# Side-chain substitutions in a minibinder against a cytidylyltransferase

The target is 3-deoxy-manno-octulosonate cytidylyltransferase.

Target sequence: MSFTVIIPARFASSRLPGKPLAEIAGKPMIQHVFEKAKQSGANRVIVATDNEKVAAVAQGFGAEVCMTSEQHNSGTERLAEVVAKLAMPDDEIIVNIQGDEPLIPPVIVRQVAEI

Starting binder sequence: PRIVNLIVVRKGDVFELDGVEYRVKEIRVEEDSVELILRDVKSGETVVMVLDKDDPYHRPLDYTDELVYFAIVQ

Structure prediction before any mutation:
């Protein structure tokens, strides 16, 4: 089956600004999440961010990036912007995972896509 | 598109759902469900979220009393 993973990564989170770029084992946290999403078998993995620094880092490790508004009040609003900007089709399967979960098992990501 | 949110929480974590931030106070694994004892960060109100193992929209995937992976279908 075909599915897309979207990884929202805000710079100014309410808890830890810059957290998506914090390094774990020499890699940004968001890169670990990206690699897990790729390992899940997703056909497309998109980093959605409101911050140019996060975007540049993500592009540097090969991720497709979608710039989103910093004005969103919920993850649902941010995902809707990505869907609209990228003109994602009605039959697209999208799995949304947080950019701060570097240990997420790829098999769980794939299992979610199959729900 | 069909959107599924994969959420990972540990005891003590804060996560956001529909614009509301919740702190996870306790995870209870029951026979047919996983219960998250939550506190609304702004109001301080206790909220119990029940993830029924057969619920097609709010499904626990892998869990212990310390860590839960769950899906919310949009």
């Amino acid at each position: 089956m075909s599915f897309t993973v979207i990884i929202p990564a805000r710079f100014a989170s309410s808890r830890l600004p810059g957290k998506p770029l914090a390094e774990i084992a020499g890699k940004p946290m968001i890169q670990h999440v990206f690699e897990k999403a790729k390992q899940s078998g997703a056909n497309r993995v998109i980093v959605a961010t409101d911050n140019e620094k996060v975007a540049a880092v993500a592009q540097g490790f090969g991720a497709e990036v979608c710039m989103t508004s910093e004005q969103h009040n919920s993850g649902t609003e941010r995902l809707a912007e990505v869907v609209a900007k990228l003109a994602m089709p009605d039959d697209e399967i999208i799995v949304n995972i947080q950019g701060d979960e570097p240990l997420i098992p790829p098999v769980i990501v794939r299992q979610v896509a199959e729900i | 598109p069909r959107i599924v949110n994969l959420i990972v929480v540990r005891k003590g974590d804060v996560f956001e759902l529909d614009g509301v931030e919740y702190r996870v106070k306790e995870i209870r694994v029951e026979e047919d469900s996983v219960e998250l004892i939550l506190r609304d960060v702004k109001s301080g109100e206790t909220v119990v979220m029940v993830l029924d193992k057969d619920d097609p929209y709010h499904r626990p995937l892998d869990y212990t009393d310390e860590l839960v992976y769950f899906a919310i279908v949009q």

All structures and binding effects described here are computed predictions, not measurements.

## The first strand and the loops

The first step makes binder substitutions V8P and Q74N. V8, in the first strand, packs against target E101 and I104, while terminal Q74 grazes target T76 and L79. The pair appears to impair predicted binding, so the starting design remains the current lead. P8 trades I104 for target Q98, and N74 loses contact. Proline, lacking an amide hydrogen, may suit this strand poorly.

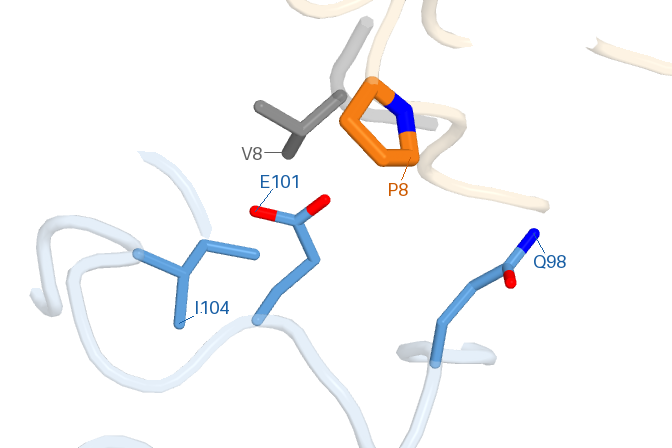
V8P near target Q98, E101 and I104, with the old side chain gray, the new one orange and target residues blue. These views use one predicted model apiece and draw its polar contacts as dashes; some don't hold up in repeat predictions, and the text doesn't count them.

K11L replaces a binder loop lysine with no stable target contact. The result is predicted to be on par with the current lead and is not kept. Leucine also finds no partner, which probably explains the indifference.

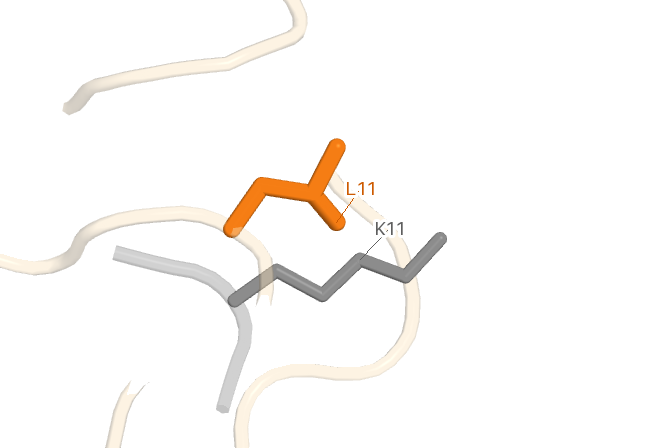
K11L, with no target residue close enough to draw.

Next come I3T, N5Q and R10F. Binder I3 rests on target I94, N5 hydrogen-bonds to target N96, and R10 forms a salt bridge with target E101. Modeling suggests that the binder loses affinity, and the set is dropped. T3 shifts to target L79, Q5 touches N96 without the hydrogen bond, and F10 contacts nothing. Any of these losses could contribute.

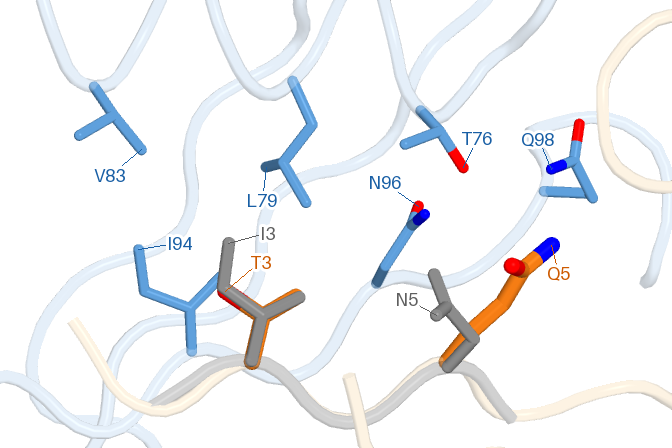
I3T and N5Q near target L79, I94 and N96.

P1R, D18N and Q74N alter the binder's termini and a loop. P1 lies against target V83, E92 and I94, while D18 brushes target S74 and T76, and Q74 brushes T76 and L79. The predicted interface is far worse than the current lead's, which stands. R1 gains a salt bridge to target D90 and hydrogen bonds to the M88–D90 backbone, but both asparagines lose contact and binder L6 leaves target I97. The contacts do not readily explain so large a decline.

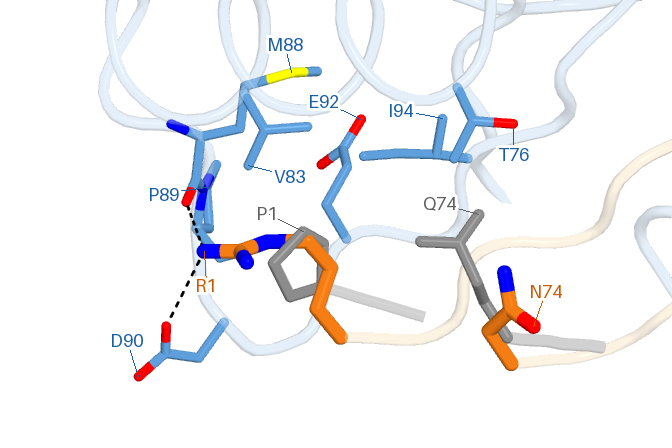
P1R and Q74N near target T76, V83 and D90.

## The strand beside target N96 and Q98

N5S and I7Y change the binder's hydrogen-bond partner for target N96 and a strand residue without steady contact. The variant is predicted to bind better and becomes the current lead. S5 keeps the hydrogen bond and also packs against N96, while Y7 just reaches target Q98. The shorter serine may fit more closely, but neither substitution is tested alone.

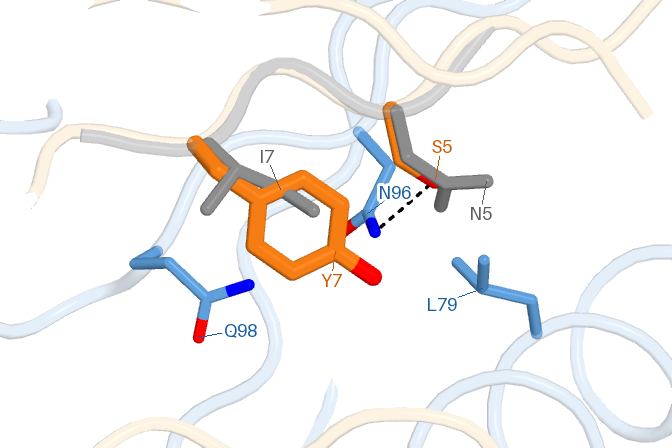
N5S and I7Y near target L79, N96 and Q98.

R2H replaces a binder arginine that pairs through its backbone with target E92 and I94 and also hydrogen-bonds to the backbone of target I115. The substitution is predicted to leave the interaction about as it is and is not adopted. Histidine keeps the strand pairing without the I115 bond, suggesting that this bond is dispensable.

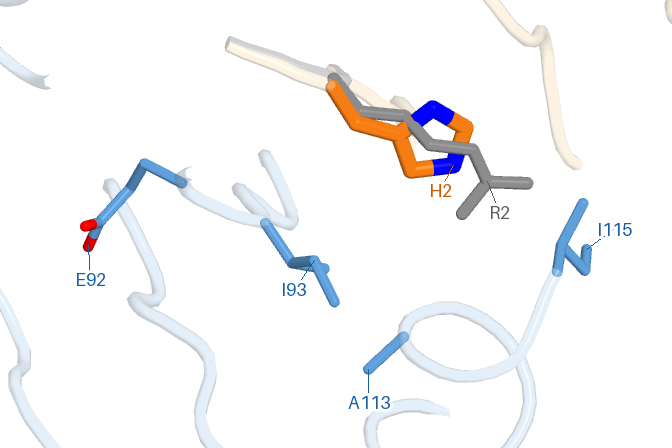
R2H near target E92, I93 and I115.

The following step combines R2D, L6V and A71F. Binder R2 makes the bonds just described, and A71 lightly touches target V112 and I115. L6 pairs with the target N96 backbone and nestles among I97, I104, I108, V109 and V112. The combination appears to impair modeled binding and is rejected. D2 keeps the strand pairing and F71 packs against V112 and I115, but V6 no longer reaches I108 or V109. An underfilled hydrophobic pocket is a plausible cause.

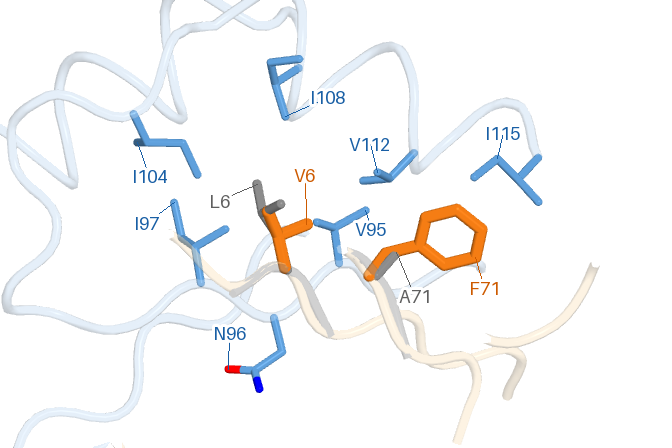
L6V and A71F near target I97, I104, I108, V112 and I115.

V8T alone changes the binder valine lying against target E101 and I104. The variant is predicted to be a better binder than the current lead, and replaces it. T8 gives up I104, stays against E101 and gains a backbone hydrogen bond with target Q98. Threonine preserves valine's strand-favoring branched shape, and its hydroxyl may better suit these polar neighbors.

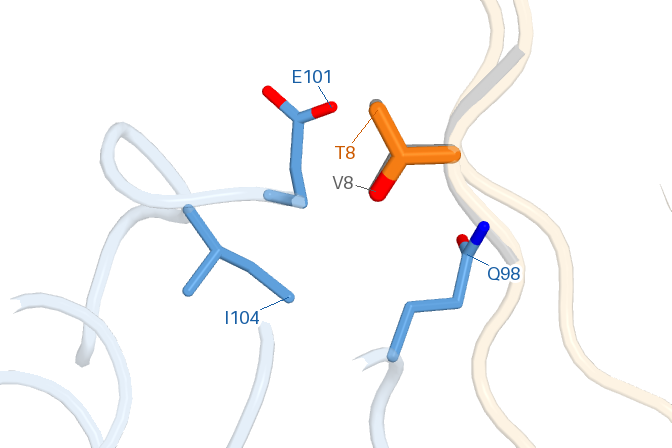
V8T near target Q98, E101 and I104.

## The face against the target's I108–V112 helix

V4L, T8P and E66D come together. Binder V4 pairs with the backbone of target I94 and N96 and touches V112, T8 bonds to Q98, and loop residue E66 has no stable partner. Modeling suggests a large loss of affinity, and none is carried forward. L4 additionally reaches target I115 and D66 stays free, but P8 loses the Q98 bond and binder E16 leaves target S74 and G75. Proline is the main suspect, having now appeared here in two poorer variants.

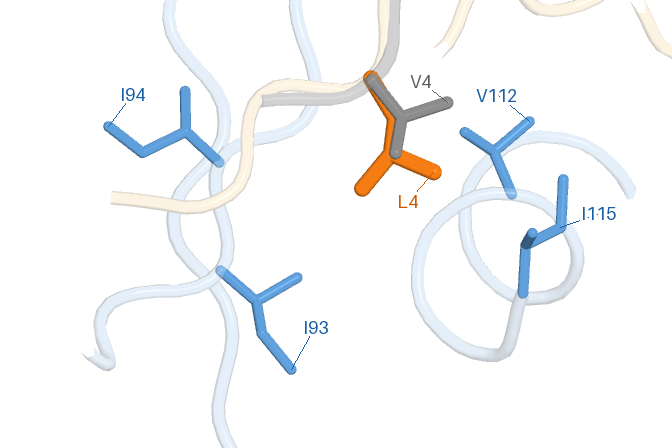
V4L near target I93, I94, V112 and I115.

L6V and T8N alter the binder's pocket leucine and the threonine bonded to target Q98. The modeled interface is worse than that of the current lead, which is retained. V6 again falls short of target I108 and V109, and N8 exchanges the Q98 bond for one to target E101. The recurring gap suggests that valine is too small, although N8 may share responsibility.

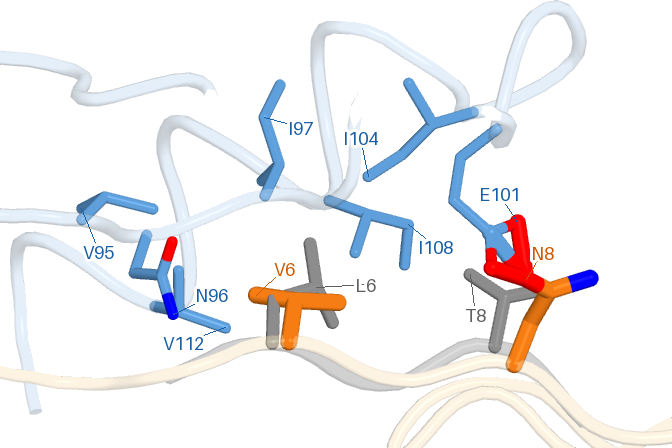
L6V and T8N near target I97, E101, I104 and I108.

L6M and G19F change the same leucine and a binder loop glycine that skims target N73 and S74. The variant is expected to bind far worse and is discarded. M6 loses target I97, while F19 presses against target R10, N73 and S74. Binder T8 switches its bonding from Q98 to E101, and binder R10 loses its E101 salt bridge. Either a poorer pocket fit or bulk in place of glycine could drive this rearrangement.

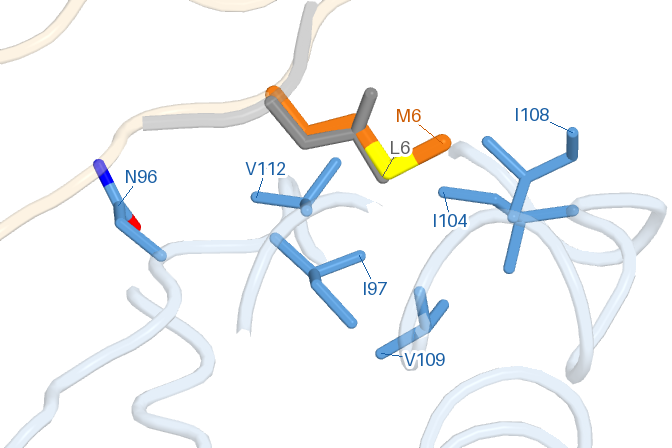
L6M near target I97, I104, I108, V109 and V112.

V4L returns with E21D and Y57K. The side chain of binder V4 touches only target V112, and E21 and Y57 have no steady contacts. Together they are predicted to strengthen the interaction, giving a new current lead. L4 spans target V112 and I115, binder L61 settles on I108 and V112, and binder A71 meets V112. Since D21 and K57 make no contacts, fuller hydrophobic packing is the likeliest explanation, though V4L is not isolated.

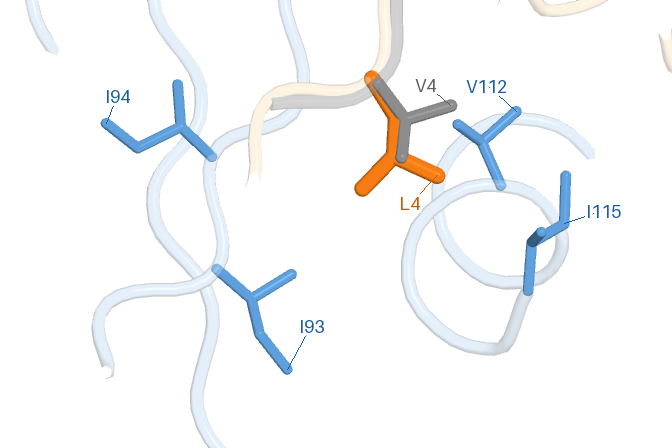
V4L near target I93, I94, V112 and I115.

T46V and D62E modify two other binder strands, where T46 has no stable contact and D62 grazes target I108. They appear to have no effect on computed binding and are left out. V46 remains free, and the longer E62 packs against I108, apparently to little benefit.

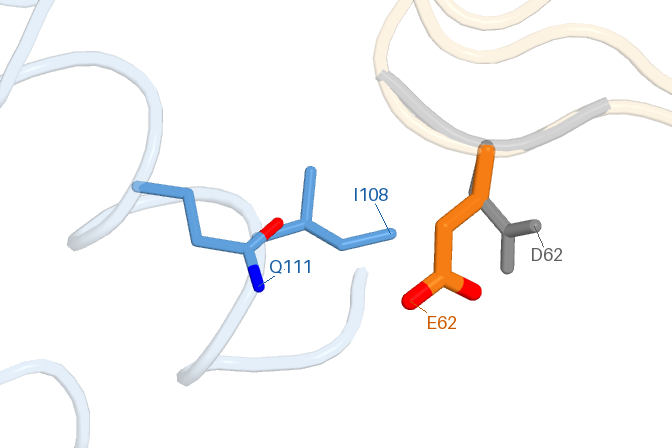
D62E near target I108 and Q111.

## The amino-terminal segment and the interface edges

P1V and L4Y replace the binder proline on target V83, E92 and I94 and the leucine on V112 and I115. The product is predicted to be a far poorer binder than the current lead, which stays. V1 gains target M88 and a backbone bond with D90, and Y4 adds target I93, but binder L61 loses I108 and Q111. The large ring may wedge the binder away from the helix.

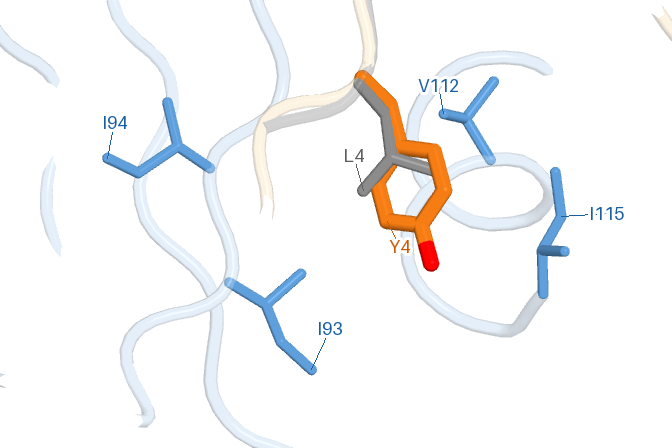
L4Y near target I93, I94, V112 and I115.

L4F accompanies F15T and E16K. Binder L4 covers target V112 and I115, F15 has no steady partner, and E16 touches target S74 and hydrogen-bonds to the G75 backbone. Modeling suggests that affinity falls sharply, and the set is rejected. F4 reaches target I93, but neither T15 nor K16 makes contact, and binder L6 and L61 lose I97 and V112, respectively. Aromatic crowding may again contribute, alongside the loss of the glutamate's hydrogen bond.

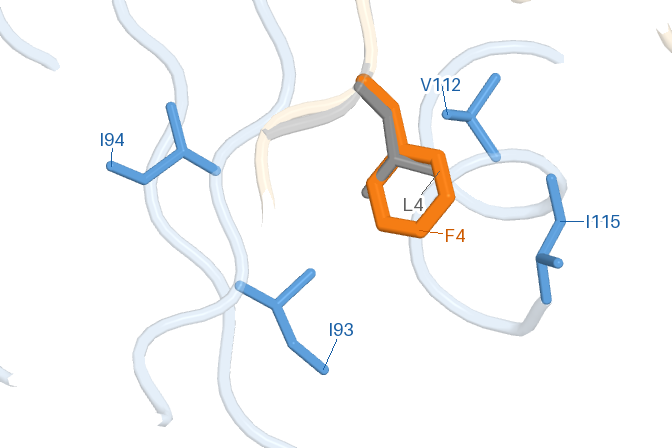
L4F near target I93, I94, V112 and I115.

D62E alone lengthens the binder aspartate that grazes target I108. The predicted interface is about equal to the current lead's, so aspartate stays. E62 again packs against I108, but a charged side chain probably gains little from this hydrophobic contact.

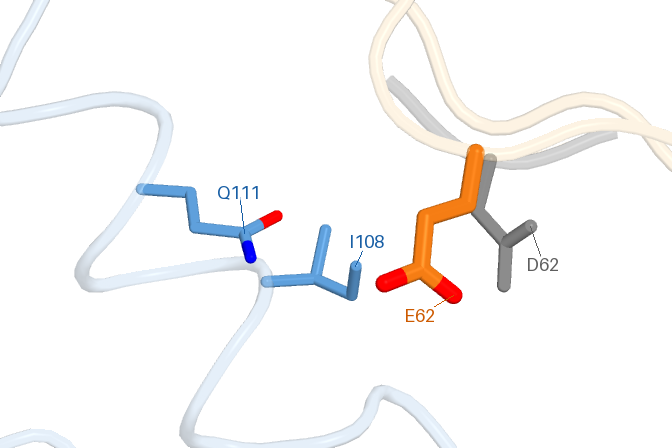
D62E near target I108 and Q111.

R2T and Q74R change the binder residue paired with target E92 and I94 and the terminal residue brushing T76. The variant is predicted to bind far worse and is not kept. T2 preserves the pairing and R74 hydrogen-bonds to T76, yet binder L61 loses target I108 and V112. That lost packing may matter, but the contacts do not show which substitution causes it.

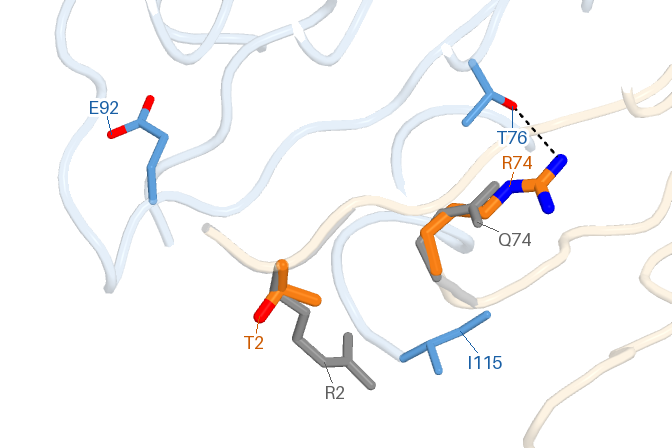
R2T and Q74R near target T76, E92 and I115.

I3L replaces the binder isoleucine resting on target I94. It is expected to leave the interaction essentially unchanged and is not adopted. Leucine keeps I94 and adds target L79, suggesting that either aliphatic shape serves.

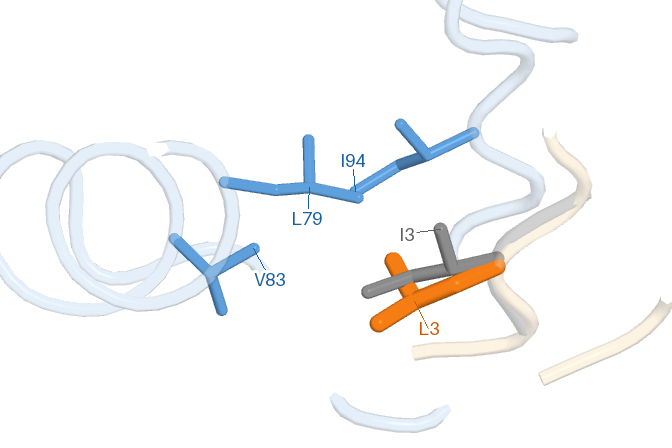
I3L near target L79, V83 and I94.

## The complete interface

The best design carries V4L, N5S, I7Y, V8T, E21D and Y57K. Its interface is modeled with confidence, and it is predicted to bind far better than the starting design.

Final binder sequence: PRILSLYTVRKGDVFELDGVDYRVKEIRVEEDSVELILRDVKSGETVVMVLDKDDPKHRPLDYTDELVYFAIVQ

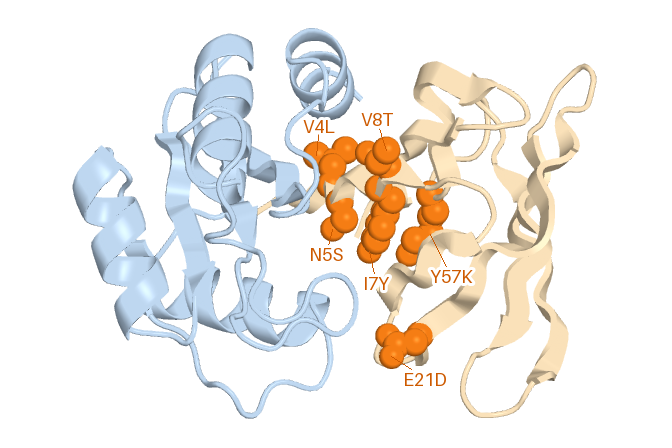
The final complex, with the target pale blue, the binder pale orange and side chains that differ from the start as orange spheres.

The predictions favor a binder whose first strand pairs, through positions 2, 4 and 6, with the backbone of target E92, I94 and N96. Leucine is preferred at 4 for target V112 and I115, and at 6 for the pocket lined by I97, I104, I108, V109 and V112. Binder L61, Y69 and A71 extend this hydrophobic cover. Small polar side chains suit the neighboring sites: serine at 5 beside target N96, and threonine at 8 beside Q98 and E101. Position 3 accepts isoleucine or leucine, and position 2 arginine or histidine. P1 and E16 are best retained at the edges.

The models discourage aromatic rings at 4, valine or methionine at 6 and proline at 8, although each is seen only alongside other substitutions. Added peripheral contacts bring no evident predicted benefit, particularly when the central strand or its hydrophobic packing is disturbed.